# Shaping an antibody against a Bradyrhizobium DUF6894 protein

A surface crowded with carboxylates is awkward to cover, because each charge that loses its water needs a polar partner in return. This site on a DUF6894 domain-containing protein from Bradyrhizobium mixes many acidic residues with hydrophobic side chains and a few basic ones. The binder that must accommodate them is an antibody Fv.

Target sequence: MPRYYFDLRDDTGVALDEEGLELASSRAVQAEAAKSVADMARDAIVSAPAAGGRQSMAIDVRDARGPVMQVNFSFAIETFRTPSTSRDH

Starting design: VH: EVQLVQSGAEVKKPGESLKISCKGSGYNQRYYWVGWVRQMPGKGLEWMGMILPRNSYTYYSEKFKVQVTISADKSISTAYLQWSSLKASDTAMYYCARGGPHKRRPLKYWGQGTLVTVSS VL: DIVMTQTPLSLSVTPGQPASISCRSSQSLVDSEGRTYLHWYLQKPGQSPQLLIYEVSNRFSGVPDRFSGSGSGTDFTLKISRVEAEDVGVYYCMQSLEYPYTFGQGTKVEIK

Folding the sequences together gives this model.
């Protein structure tokens, strides 16, 4: 069963997947990459400044022969009016 | 190379607080899950929980959830295990271990351990 | 919690002879994608645990090929083809399929 490596990339750098995962299908590879980038995106969105610029992140998938796919995510938050602070959450 | 260096041995009395540390080097620890494992004298290994320093997201074994706090300072590549009030039953060796950037990966690199002795 | 049960709990081996350690989980360690989250560790006397085998059968970097892992579902085996003096210590299986991660009780291997 082929082994695939899922490196995490964002604006601050790259974290290498050192052991990888044995996966039997390209669908499983894409699903794993998608789950991983979604985890990164959730963290980045909830911690983003309200008027921040674009942020980018990706999962770089590789195997023994080199790059296989990259799943990208980028976002920006545009604030048109500052939310009221008169109500507690 | 990849190394995890833990703080030194501790001798404490019941009721005292304690925070032990696990510093990673040779990699950017903020992106890697760091777990804590207890070994009571003469006993086996027990997984206590883990943290991802990037977002401070933390998983605890239910057994340890109210007994300890797991935290991290990603700016200095350090994870922590702390007690607000130690008990004699906390006497054990405590290991930190690094997994990967993803969940459910093996604990690949281990610290040297911190012996905590709690006695009156 | 997934319970991991090792047998035997203690094993005395003549140098150069094979050794075999069994690990059984209380439920399947296979996820929906067919991956199996079973790992083996060795704790040599006075040392930290070290990873030997990950995902059933993959040797970690620097682990001699006399160590091999096998099994599926709930039943797993670690084999040492020829036990050497440096192989003494306590062997643990661990599952990482779900939280909390859990270890077996350990198997102490010693030379007789």
């Amino acid at each position: 069963m082929p082994r695939y490596y899922f490196d995490l990339r964002d604006d601050t750098g790259v974290a290498l997947d050192e052991e990888g995962l044995e996966l039997a299908s390209s669908r499983a590879v894409q699903a794993e990459a998608a789950k991983s980038v979604a985890d990164m995106a959730r963290d980045a969105i909830v911690s983003a400044p309200a008027a921040g610029g674009r942020q980018s992140m990706a999962i770089d998938v590789r195997d023994a022969r080199g790059p296989v796919m990259q799943v990208n995510f980028s976002f920006a938050i545009e604030t048109f009016r500052t939310p009221s602070t008169s109500r507690d959450h | 190379e990849v190394q995890l260096v833990q703080s030194g041995a501790e001798v404490k009395k019941p009721g005292e607080s304690l925070k032990i540390s696990c510093k990673g080097s040779g990699y950017n620890q903020r992106y890697y899950w760091v777990g804590w494992v207890r070994q009571m004298p003469g006993k086996g290994l027990e997984w206590m929980g883990m943290i991802l320093p990037r977002n401070s997201y933390t998983y605890y074994s239910e057994k340890f959830k109210v007994q300890v706090t797991i935290s991290a300072d990603k700016s200095i590549s350090t994870a922590y295990l702390q007690w607000s009030s130690l008990k004699a039953s906390d006497t054990a060796m405590y290991y930190c271990a690094r997994g990967g950037p993803h969940k459910r990966r093996p604990l690949k690199y281990w610290g040297q351990g911190t012996l905590v002795t709690v006695s009156s | 919690d997934i319970v991991m049960t090792q047998t035997p709990l203690s094993l005395s081996v003549t140098p150069g002879q094979p050794a075999s350690i069994s690990c059984r989980s209380s439920q399947s360690l296979v996820d929906s994608e067919g991956r199996t989250y079973l790992h083996w560790y060795l704790q040599k006397p006075g040392q930290s645990p070290q990873l030997l085998i990950y995902e059933v059968s993959n040797r970690f970097s620097g682990v001699p090929d006399r160590f091999s892992g096998s099994g599926s579902g709930t039943d797993f085996t670690l084999k040492i083809s020829r036990v050497e003096a440096e192989d003494v210590g306590v062997y643990y299986c661990m599952q990482s399929l779900e939280y909390p991660y859990t270890f077996g009780q350990g198997t102490k291997v010693e030379i007789k």

All structures and binding outcomes here are computed, with nothing measured in the laboratory. Numbering is sequential along each chain and follows no antibody scheme. Each trial makes one or more replacements in the parent, the best design so far, and is judged against it.

## Heavy-chain p.His102Phe + p.Arg105Lys

What happens when CDR-H3 exchanges one ring for another and one basic residue for another? Predicted binding is weaker, so the parent stays.

In the parent, heavy-chain His102 hydrogen-bonds to the target's Phe6 backbone and Ser36 while resting against its Phe6, Leu8 and Asp17. Heavy-chain Arg105 forms a salt bridge with target Asp17 and touches target Leu21. The variant cannot be placed reliably, and neither replacement can be blamed alone.

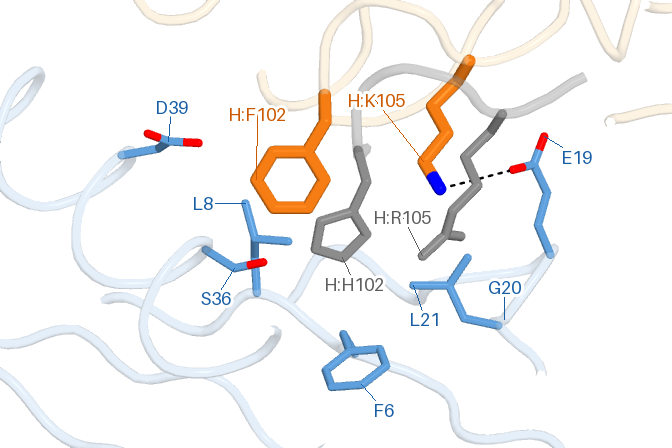
Heavy-chain p.His102Phe + p.Arg105Lys near target Phe6, Leu8, Leu21 and Ser36, with old side chains gray, new ones orange and target residues blue. These views use one predicted model apiece and draw its polar contacts as dashes; the text goes by what most predictions agree on, which may be fewer bonds.

## Heavy-chain p.Arg105Leu

How does leucine fare in place of this CDR-H3 arginine? It gives a poorer predicted binder and is dropped.

Leucine could in principle lie against target Leu21, but it cannot pair with the charge of target Asp17. Losing that salt bridge is a plausible cause, although no dependable model of the complex is available to check it.

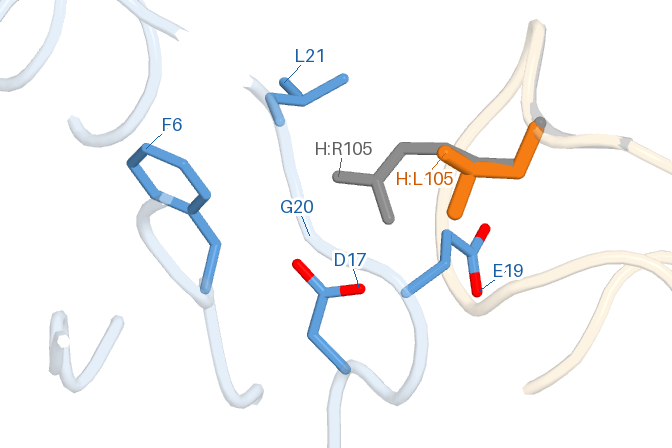
Heavy-chain p.Arg105Leu laid onto the parent's pose, near target Asp17, Glu19 and Leu21.

## Heavy-chain p.Tyr32Ile + p.Lys103His

What follows from isoleucine in CDR-H1 together with histidine in CDR-H3? Predicted binding is about the same, and the parent is retained.

Heavy-chain Tyr32 touches target Ala15 and hydrogen-bonds to the target's Leu16 backbone; isoleucine does neither. Heavy-chain Lys103 only grazes target Asp39, whereas histidine rests against it and hydrogen-bonds to target Asp43. Other contacts also change, including a new salt bridge from light-chain Asp31 to target Lys35, so gains may offset losses.

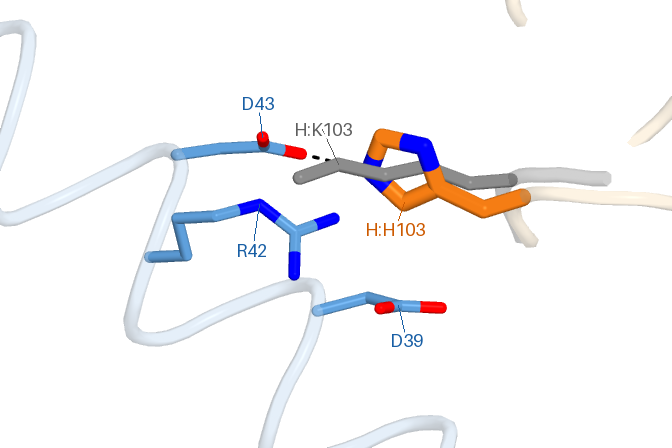
Heavy-chain p.Lys103His near target Asp39, Arg42 and Asp43, with the parent laid onto the new pose.

## Heavy-chain p.Pro101Ile

What does exchanging a CDR-H3 proline for isoleucine do? The replacement is predicted to improve binding, and this variant becomes the parent.

Proline lies against target Leu8 and Ala15. Isoleucine keeps both contacts and also reaches target Asp17, although heavy-chain His102 loses touch with target Leu8. A larger branched hydrocarbon may cover these nonpolar strand residues better, and removing the proline ring may also let the loop adjust.

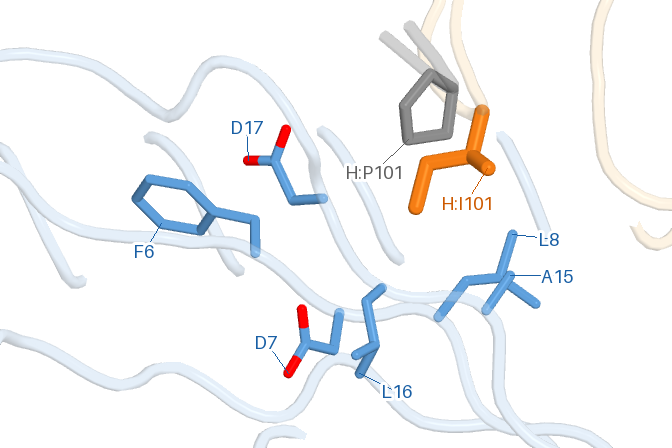
Heavy-chain p.Pro101Ile beside target Leu8, Ala15 and Asp17.

## Heavy-chain p.Lys103Val

How does a branched hydrocarbon do two positions further along CDR-H3? It is expected to reduce affinity and is not kept.

In the current parent, heavy-chain Lys103 forms a salt bridge with target Asp43 while lying near the like charge of target Arg42. Valine makes no lasting contact, and light-chain Arg35 loses its bridge to target Glu32. The lost attractions seem to outweigh any relief from repulsion.

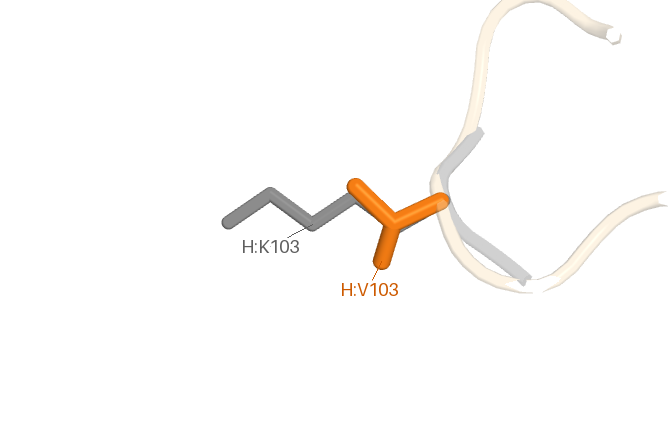
Heavy-chain p.Lys103Val with the parent laid onto the new pose and no target residue near enough to draw.

## Heavy-chain p.Lys103Gly

What if that side chain is removed altogether? Predicted binding is weaker, and lysine stays.

Glycine also gives up the bridge to target Asp43, with no new contact in return. Since valine and glycine both fall short, the missing reach and charge are a likelier explanation than crowding by valine.

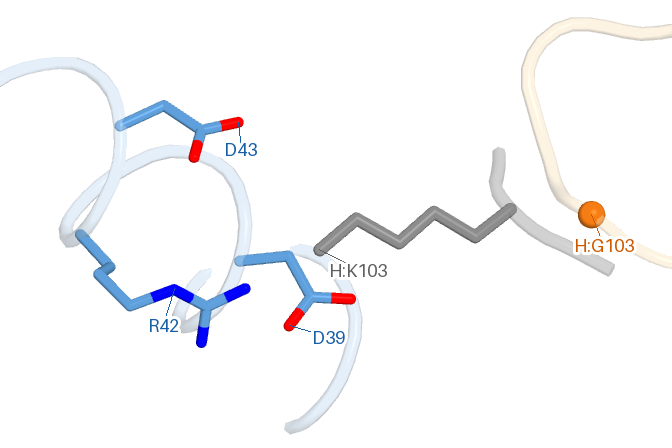
Heavy-chain p.Lys103Gly near target Asp39, Arg42 and Asp43.

## Heavy-chain p.Tyr59Trp + p.Arg98His

What comes of a larger ring in CDR-H2 and a histidine at the base of CDR-H3? The pair is predicted to impair binding and is discarded.

Heavy-chain Tyr59 only brushes target Arg42, and tryptophan finds no stable partner. Histidine, shorter and mostly neutral, loses the salt bridge from heavy-chain Arg98 to target Glu18. Heavy-chain Lys108 loses its bridge to the same glutamate. Abandoning this acid is the likely cost, though the replacements are not tested separately.

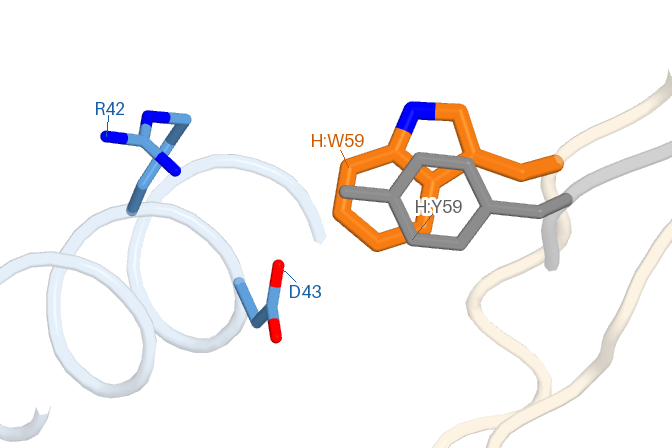
Heavy-chain p.Tyr59Trp near target Arg42 and Asp43.

## Heavy-chain p.Asn55Gln + p.His102Trp

How does the site respond to bigger side chains in both CDR-H2 and CDR-H3? Predicted affinity is essentially unchanged, so the parent stands.

Glutamine settles against target Asp43, which asparagine scarcely reaches. Tryptophan preserves histidine's contact with target Phe6 and the hydrogen bond to its backbone, and adds target Leu8, Ser36, Met40 and Ile59. Light-chain Tyr54 loses contact with target Glu19. There appears to be room for a larger ring, but extra contacts need not bring a predicted gain.

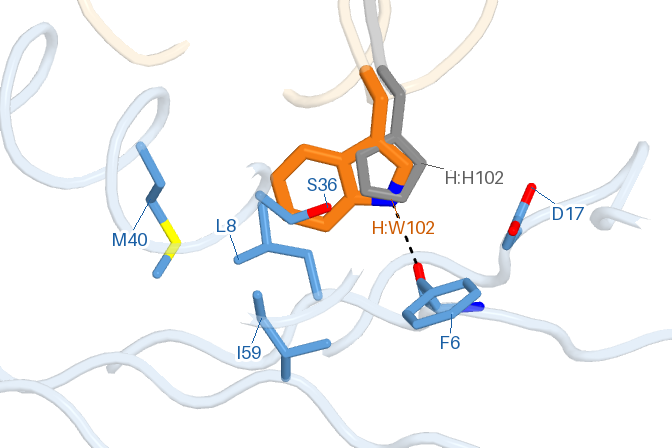
Heavy-chain p.His102Trp among target Phe6, Leu8, Ser36, Met40 and Ile59.

## Light-chain p.Ser32Arg

What does an added positive charge in CDR-L1 do? It leaves predicted binding much as it was and is not carried forward.

Neither serine nor arginine holds a steady contact with the target here. Even facing an acidic protein, a positive charge probably needs a well-placed partner to be useful.

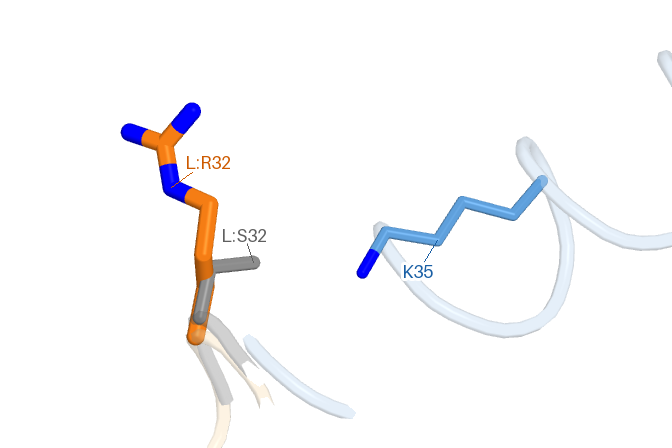
Light-chain p.Ser32Arg near target Lys35.

## Heavy-chain p.Tyr31Leu

How does leucine compare with tyrosine at this CDR-H1 position? The variant is a poorer predicted binder, and tyrosine remains.

Heavy-chain Tyr31 lies against target Leu8, Asp10 and Ala15, and hydrogen-bonds to the target's Asp10, Thr12 and Gly13 backbone. Leucine retains only the nonpolar contacts with target Leu8 and Ala15. This patch appears to suit a ring with a polar tip, which can serve both kinds of neighbor.

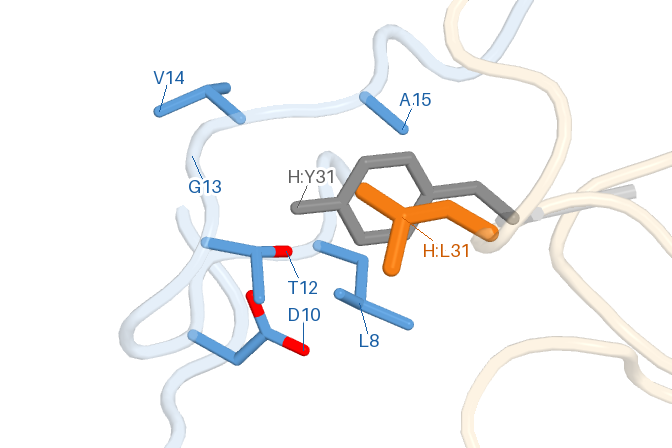
Heavy-chain p.Tyr31Leu beside target Leu8, Asp10, Thr12, Gly13 and Ala15.

## Heavy-chain p.Tyr32Phe + p.Tyr57Lys

What happens when a CDR-H1 tyrosine loses its hydroxyl and a CDR-H2 tyrosine becomes lysine? Predicted binding is stronger, and both replacements enter the parent.

Phenylalanine rests against target Glu18, as tyrosine does in the outgoing parent. Lysine turns a simple contact with target Asp43 into a salt bridge. Elsewhere, heavy-chain Arg105 gains contact with target Glu19, and like-charge encounters with target Arg42 and Lys35 disappear. The new bridge is an appealing explanation, but the credit belongs to the pair.

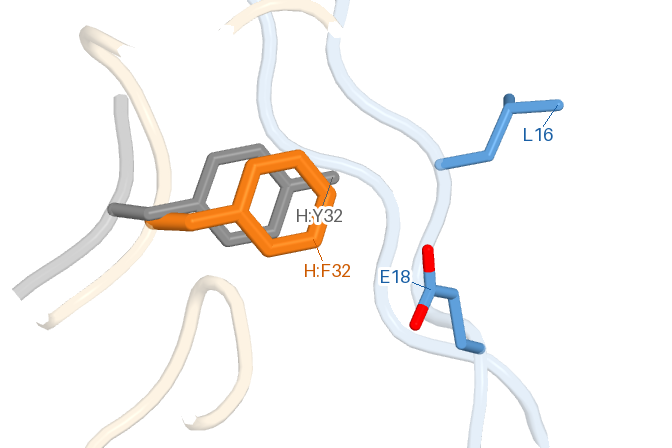
Heavy-chain p.Tyr32Phe beside target Leu16 and Glu18.

## Heavy-chain p.His102Phe + p.Lys108Leu

What is the effect of making two CDR-H3 positions more hydrophobic? The change is expected to reduce affinity and is set aside.

Phenylalanine still touches target Phe6, but its ring has no donor and the backbone hydrogen bond is lost. Leucine gives up lysine's salt bridges to target Glu18 and Glu19, and heavy-chain Arg105 loses its bridge to target Asp17. New contacts, including a bridge from heavy-chain Arg54 to target Asp43, apparently do not compensate.

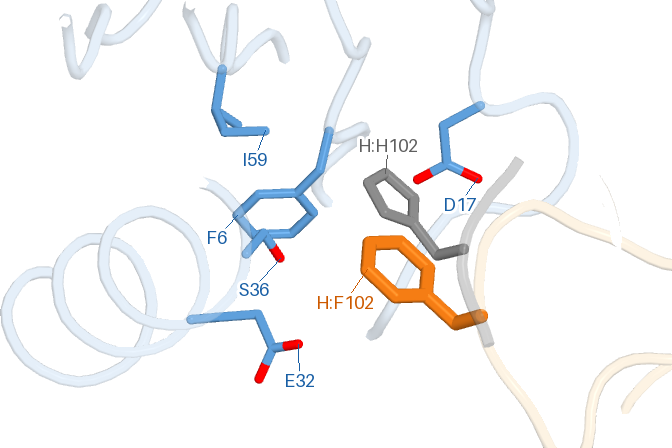
Heavy-chain p.His102Phe near target Phe6, Asp17 and Ser36.

## Light-chain p.Arg35Val

How does a small hydrocarbon fare in place of this CDR-L1 arginine? It is expected to enhance affinity, and the variant becomes the parent.

Arginine touches target Leu21 and Leu23 and forms a salt bridge with target Glu32. Valine keeps only the first of these contacts. However, light-chain Ser32 gains a hydrogen bond to target Lys35, and light-chain Glu33 meets target Ala28. The smaller residue may let the loop seat better, enough to offset both the lost bridge and the new proximity of light-chain Asp31 to the like-charged target Glu32.

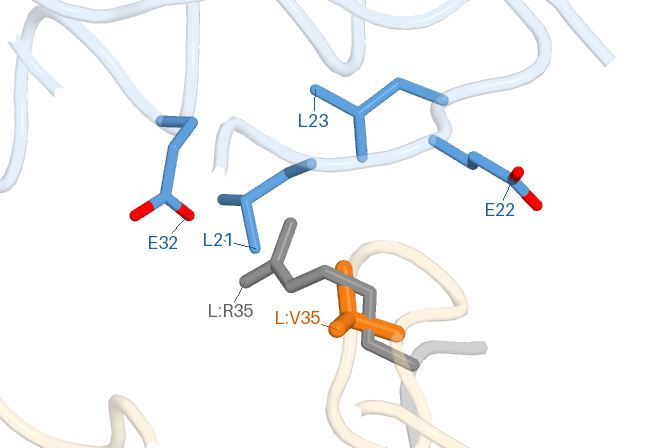
Light-chain p.Arg35Val near target Leu21, Leu23 and Glu32.

## Heavy-chain p.His102Ile

What if the CDR-H3 histidine alone becomes isoleucine? Predicted binding is far weaker, so histidine stays.

Isoleucine loses the hydrogen bond to the target's Phe6 backbone and merely skims target Phe6, Glu32 and Ser36. The bridge from heavy-chain Lys57 to target Asp43 also goes. Together with the paired trials involving tryptophan and phenylalanine, this suggests a preference for a flat ring bearing an NH donor.

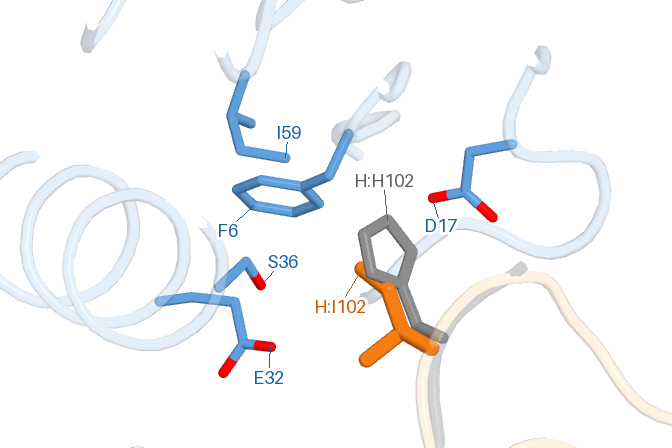
Heavy-chain p.His102Ile near target Phe6, Glu32 and Ser36.

## Light-chain p.Ser32Asp

What does a negative charge do at this CDR-L1 serine? Predicted binding hardly changes, and the parent is kept.

Serine now hydrogen-bonds to target Lys35. Aspartate might be expected to pair with that lysine, yet it makes no lasting contact. Light-chain Glu33 gains contact with target Ala31 but approaches the like charge of target Glu32, so the effects may cancel.

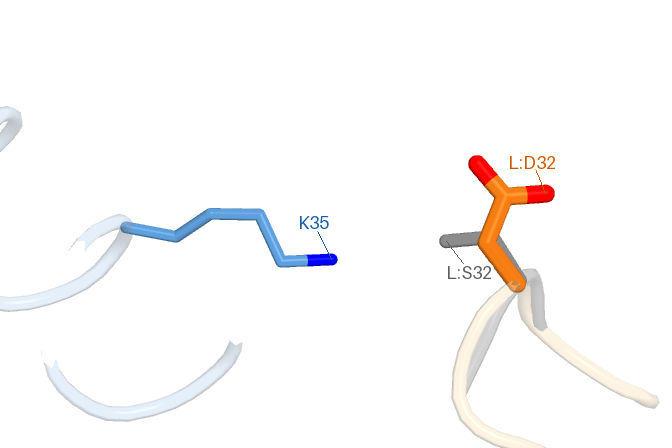
Light-chain p.Ser32Asp near target Lys35.

## Heavy-chain p.Lys103His + light-chain p.Tyr37Val

What results from histidine in CDR-H3 combined with valine in CDR-L1? The variant is a far poorer predicted binder and is rejected.

In this parent, heavy-chain Lys103 forms a salt bridge with target Asp39, while light-chain Tyr37 just brushes target Leu21. Neither new residue holds a contact, and the antibody shifts on the target. Heavy-chain Tyr31 loses its hydrogen bonds to target Thr12 and Gly13, which heavy-chain Asn28 picks up. This histidine is tolerated in an earlier pairing, so the light-chain tyrosine may support the loops, but the parents differ and the cause remains open.

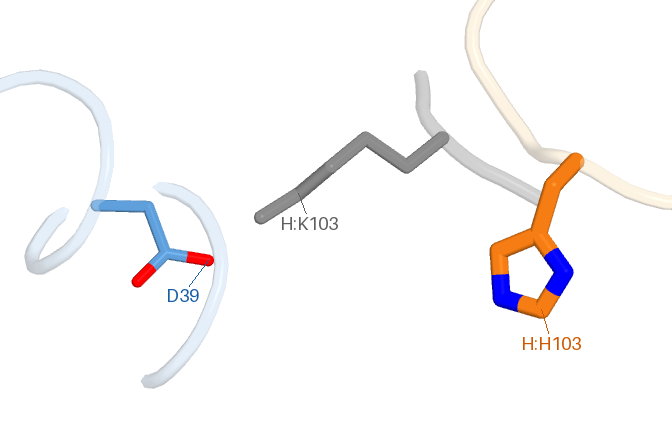
Heavy-chain p.Lys103His near target Asp39.

## Light-chain p.Tyr54Leu

How does leucine compare with this framework tyrosine? Predicted affinity stays about level, and the replacement is not adopted.

Both side chains lie against target Glu19. Nonpolar bulk seems sufficient here, in contrast to heavy-chain Tyr31, where the same exchange removes hydrogen bonds.

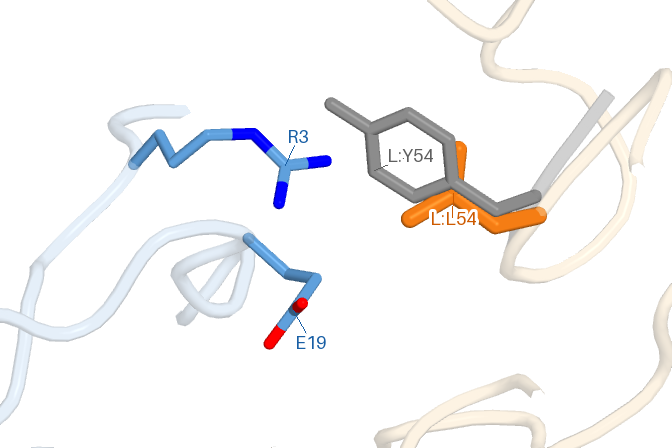
Light-chain p.Tyr54Leu near target Arg3 and Glu19.

## Heavy-chain p.Arg54Tyr + light-chain p.Asn58Asp

What follows from tyrosine in CDR-H2 and aspartate in CDR-L2? Together they are predicted to impair binding, and neither is kept.

Heavy-chain Arg54 has only glancing contact with target Leu8, Asp10 and Met40, whereas tyrosine hydrogen-bonds to that aspartate. The light-chain replacement turns a hydrogen bond to target Arg3 into a salt bridge, but puts a negative charge near target Glu22. That repulsion, or the loss of positive charge facing an acidic surface, may outweigh the new bonds.

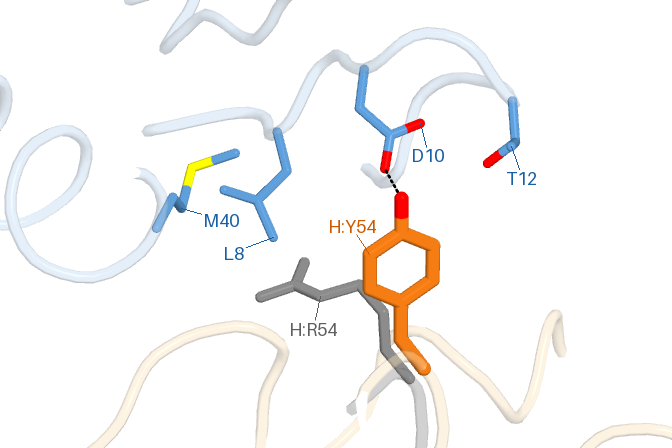
Heavy-chain p.Arg54Tyr near target Leu8, Asp10, Thr12 and Met40.

## The resulting design

The best design overall carries heavy-chain p.Tyr32Phe + p.Tyr57Lys + p.Pro101Ile and light-chain p.Arg35Val. It is a far better predicted binder than the starting design, and its interface is modelled with confidence.

Final design: VH: EVQLVQSGAEVKKPGESLKISCKGSGYNQRYFWVGWVRQMPGKGLEWMGMILPRNSKTYYSEKFKVQVTISADKSISTAYLQWSSLKASDTAMYYCARGGIHKRRPLKYWGQGTLVTVSS VL: DIVMTQTPLSLSVTPGQPASISCRSSQSLVDSEGVTYLHWYLQKPGQSPQLLIYEVSNRFSGVPDRFSGSGSGTDFTLKISRVEAEDVGVYYCMQSLEYPYTFGQGTKVEIK

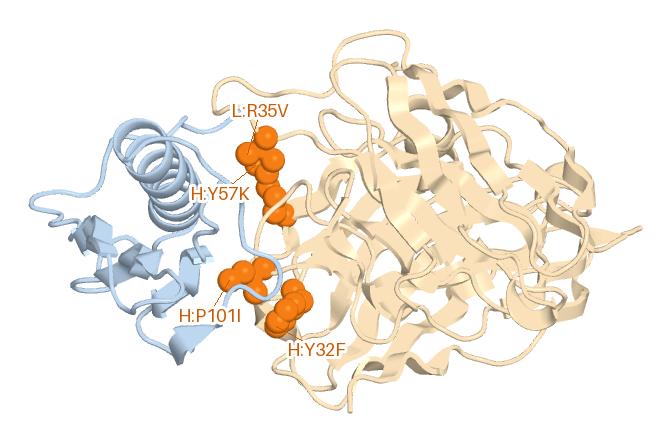
The whole final complex, with the target pale blue, the binder pale orange and side chains that differ from the start as orange spheres.

## What this target wants from a binder

The predictions favor long basic side chains placed directly against the target's acids. Heavy-chain Arg98, Arg105 and Lys108 cover the target loop from Asp17 to Glu19, while heavy-chain Lys103 and Lys57 meet target Asp39 and Asp43 on a helix.

Along the target's strands, they favor rings that can also hydrogen-bond: heavy-chain Tyr31 near target Asp10 and Gly13, and heavy-chain His102 at target Phe6. Branched hydrocarbons suit heavy-chain position 101, beside target Ala15, and light-chain position 35, beside target Leu21. Heavy-chain Phe32 supplies a ring against target Glu18, and light-chain positions 32 and 54 tolerate the replacements tried.

The predictions argue against exchanging the CDR-H3 salt bridges or the hydrogen-bonding rings for plain hydrocarbons. More tentatively, they discourage shrinking light-chain Tyr37 or placing an acid near target Glu22. They favor judging each charge by its surroundings, since predicted binding improves when light-chain position 35 gives up a salt bridge and its neighbors find new contacts.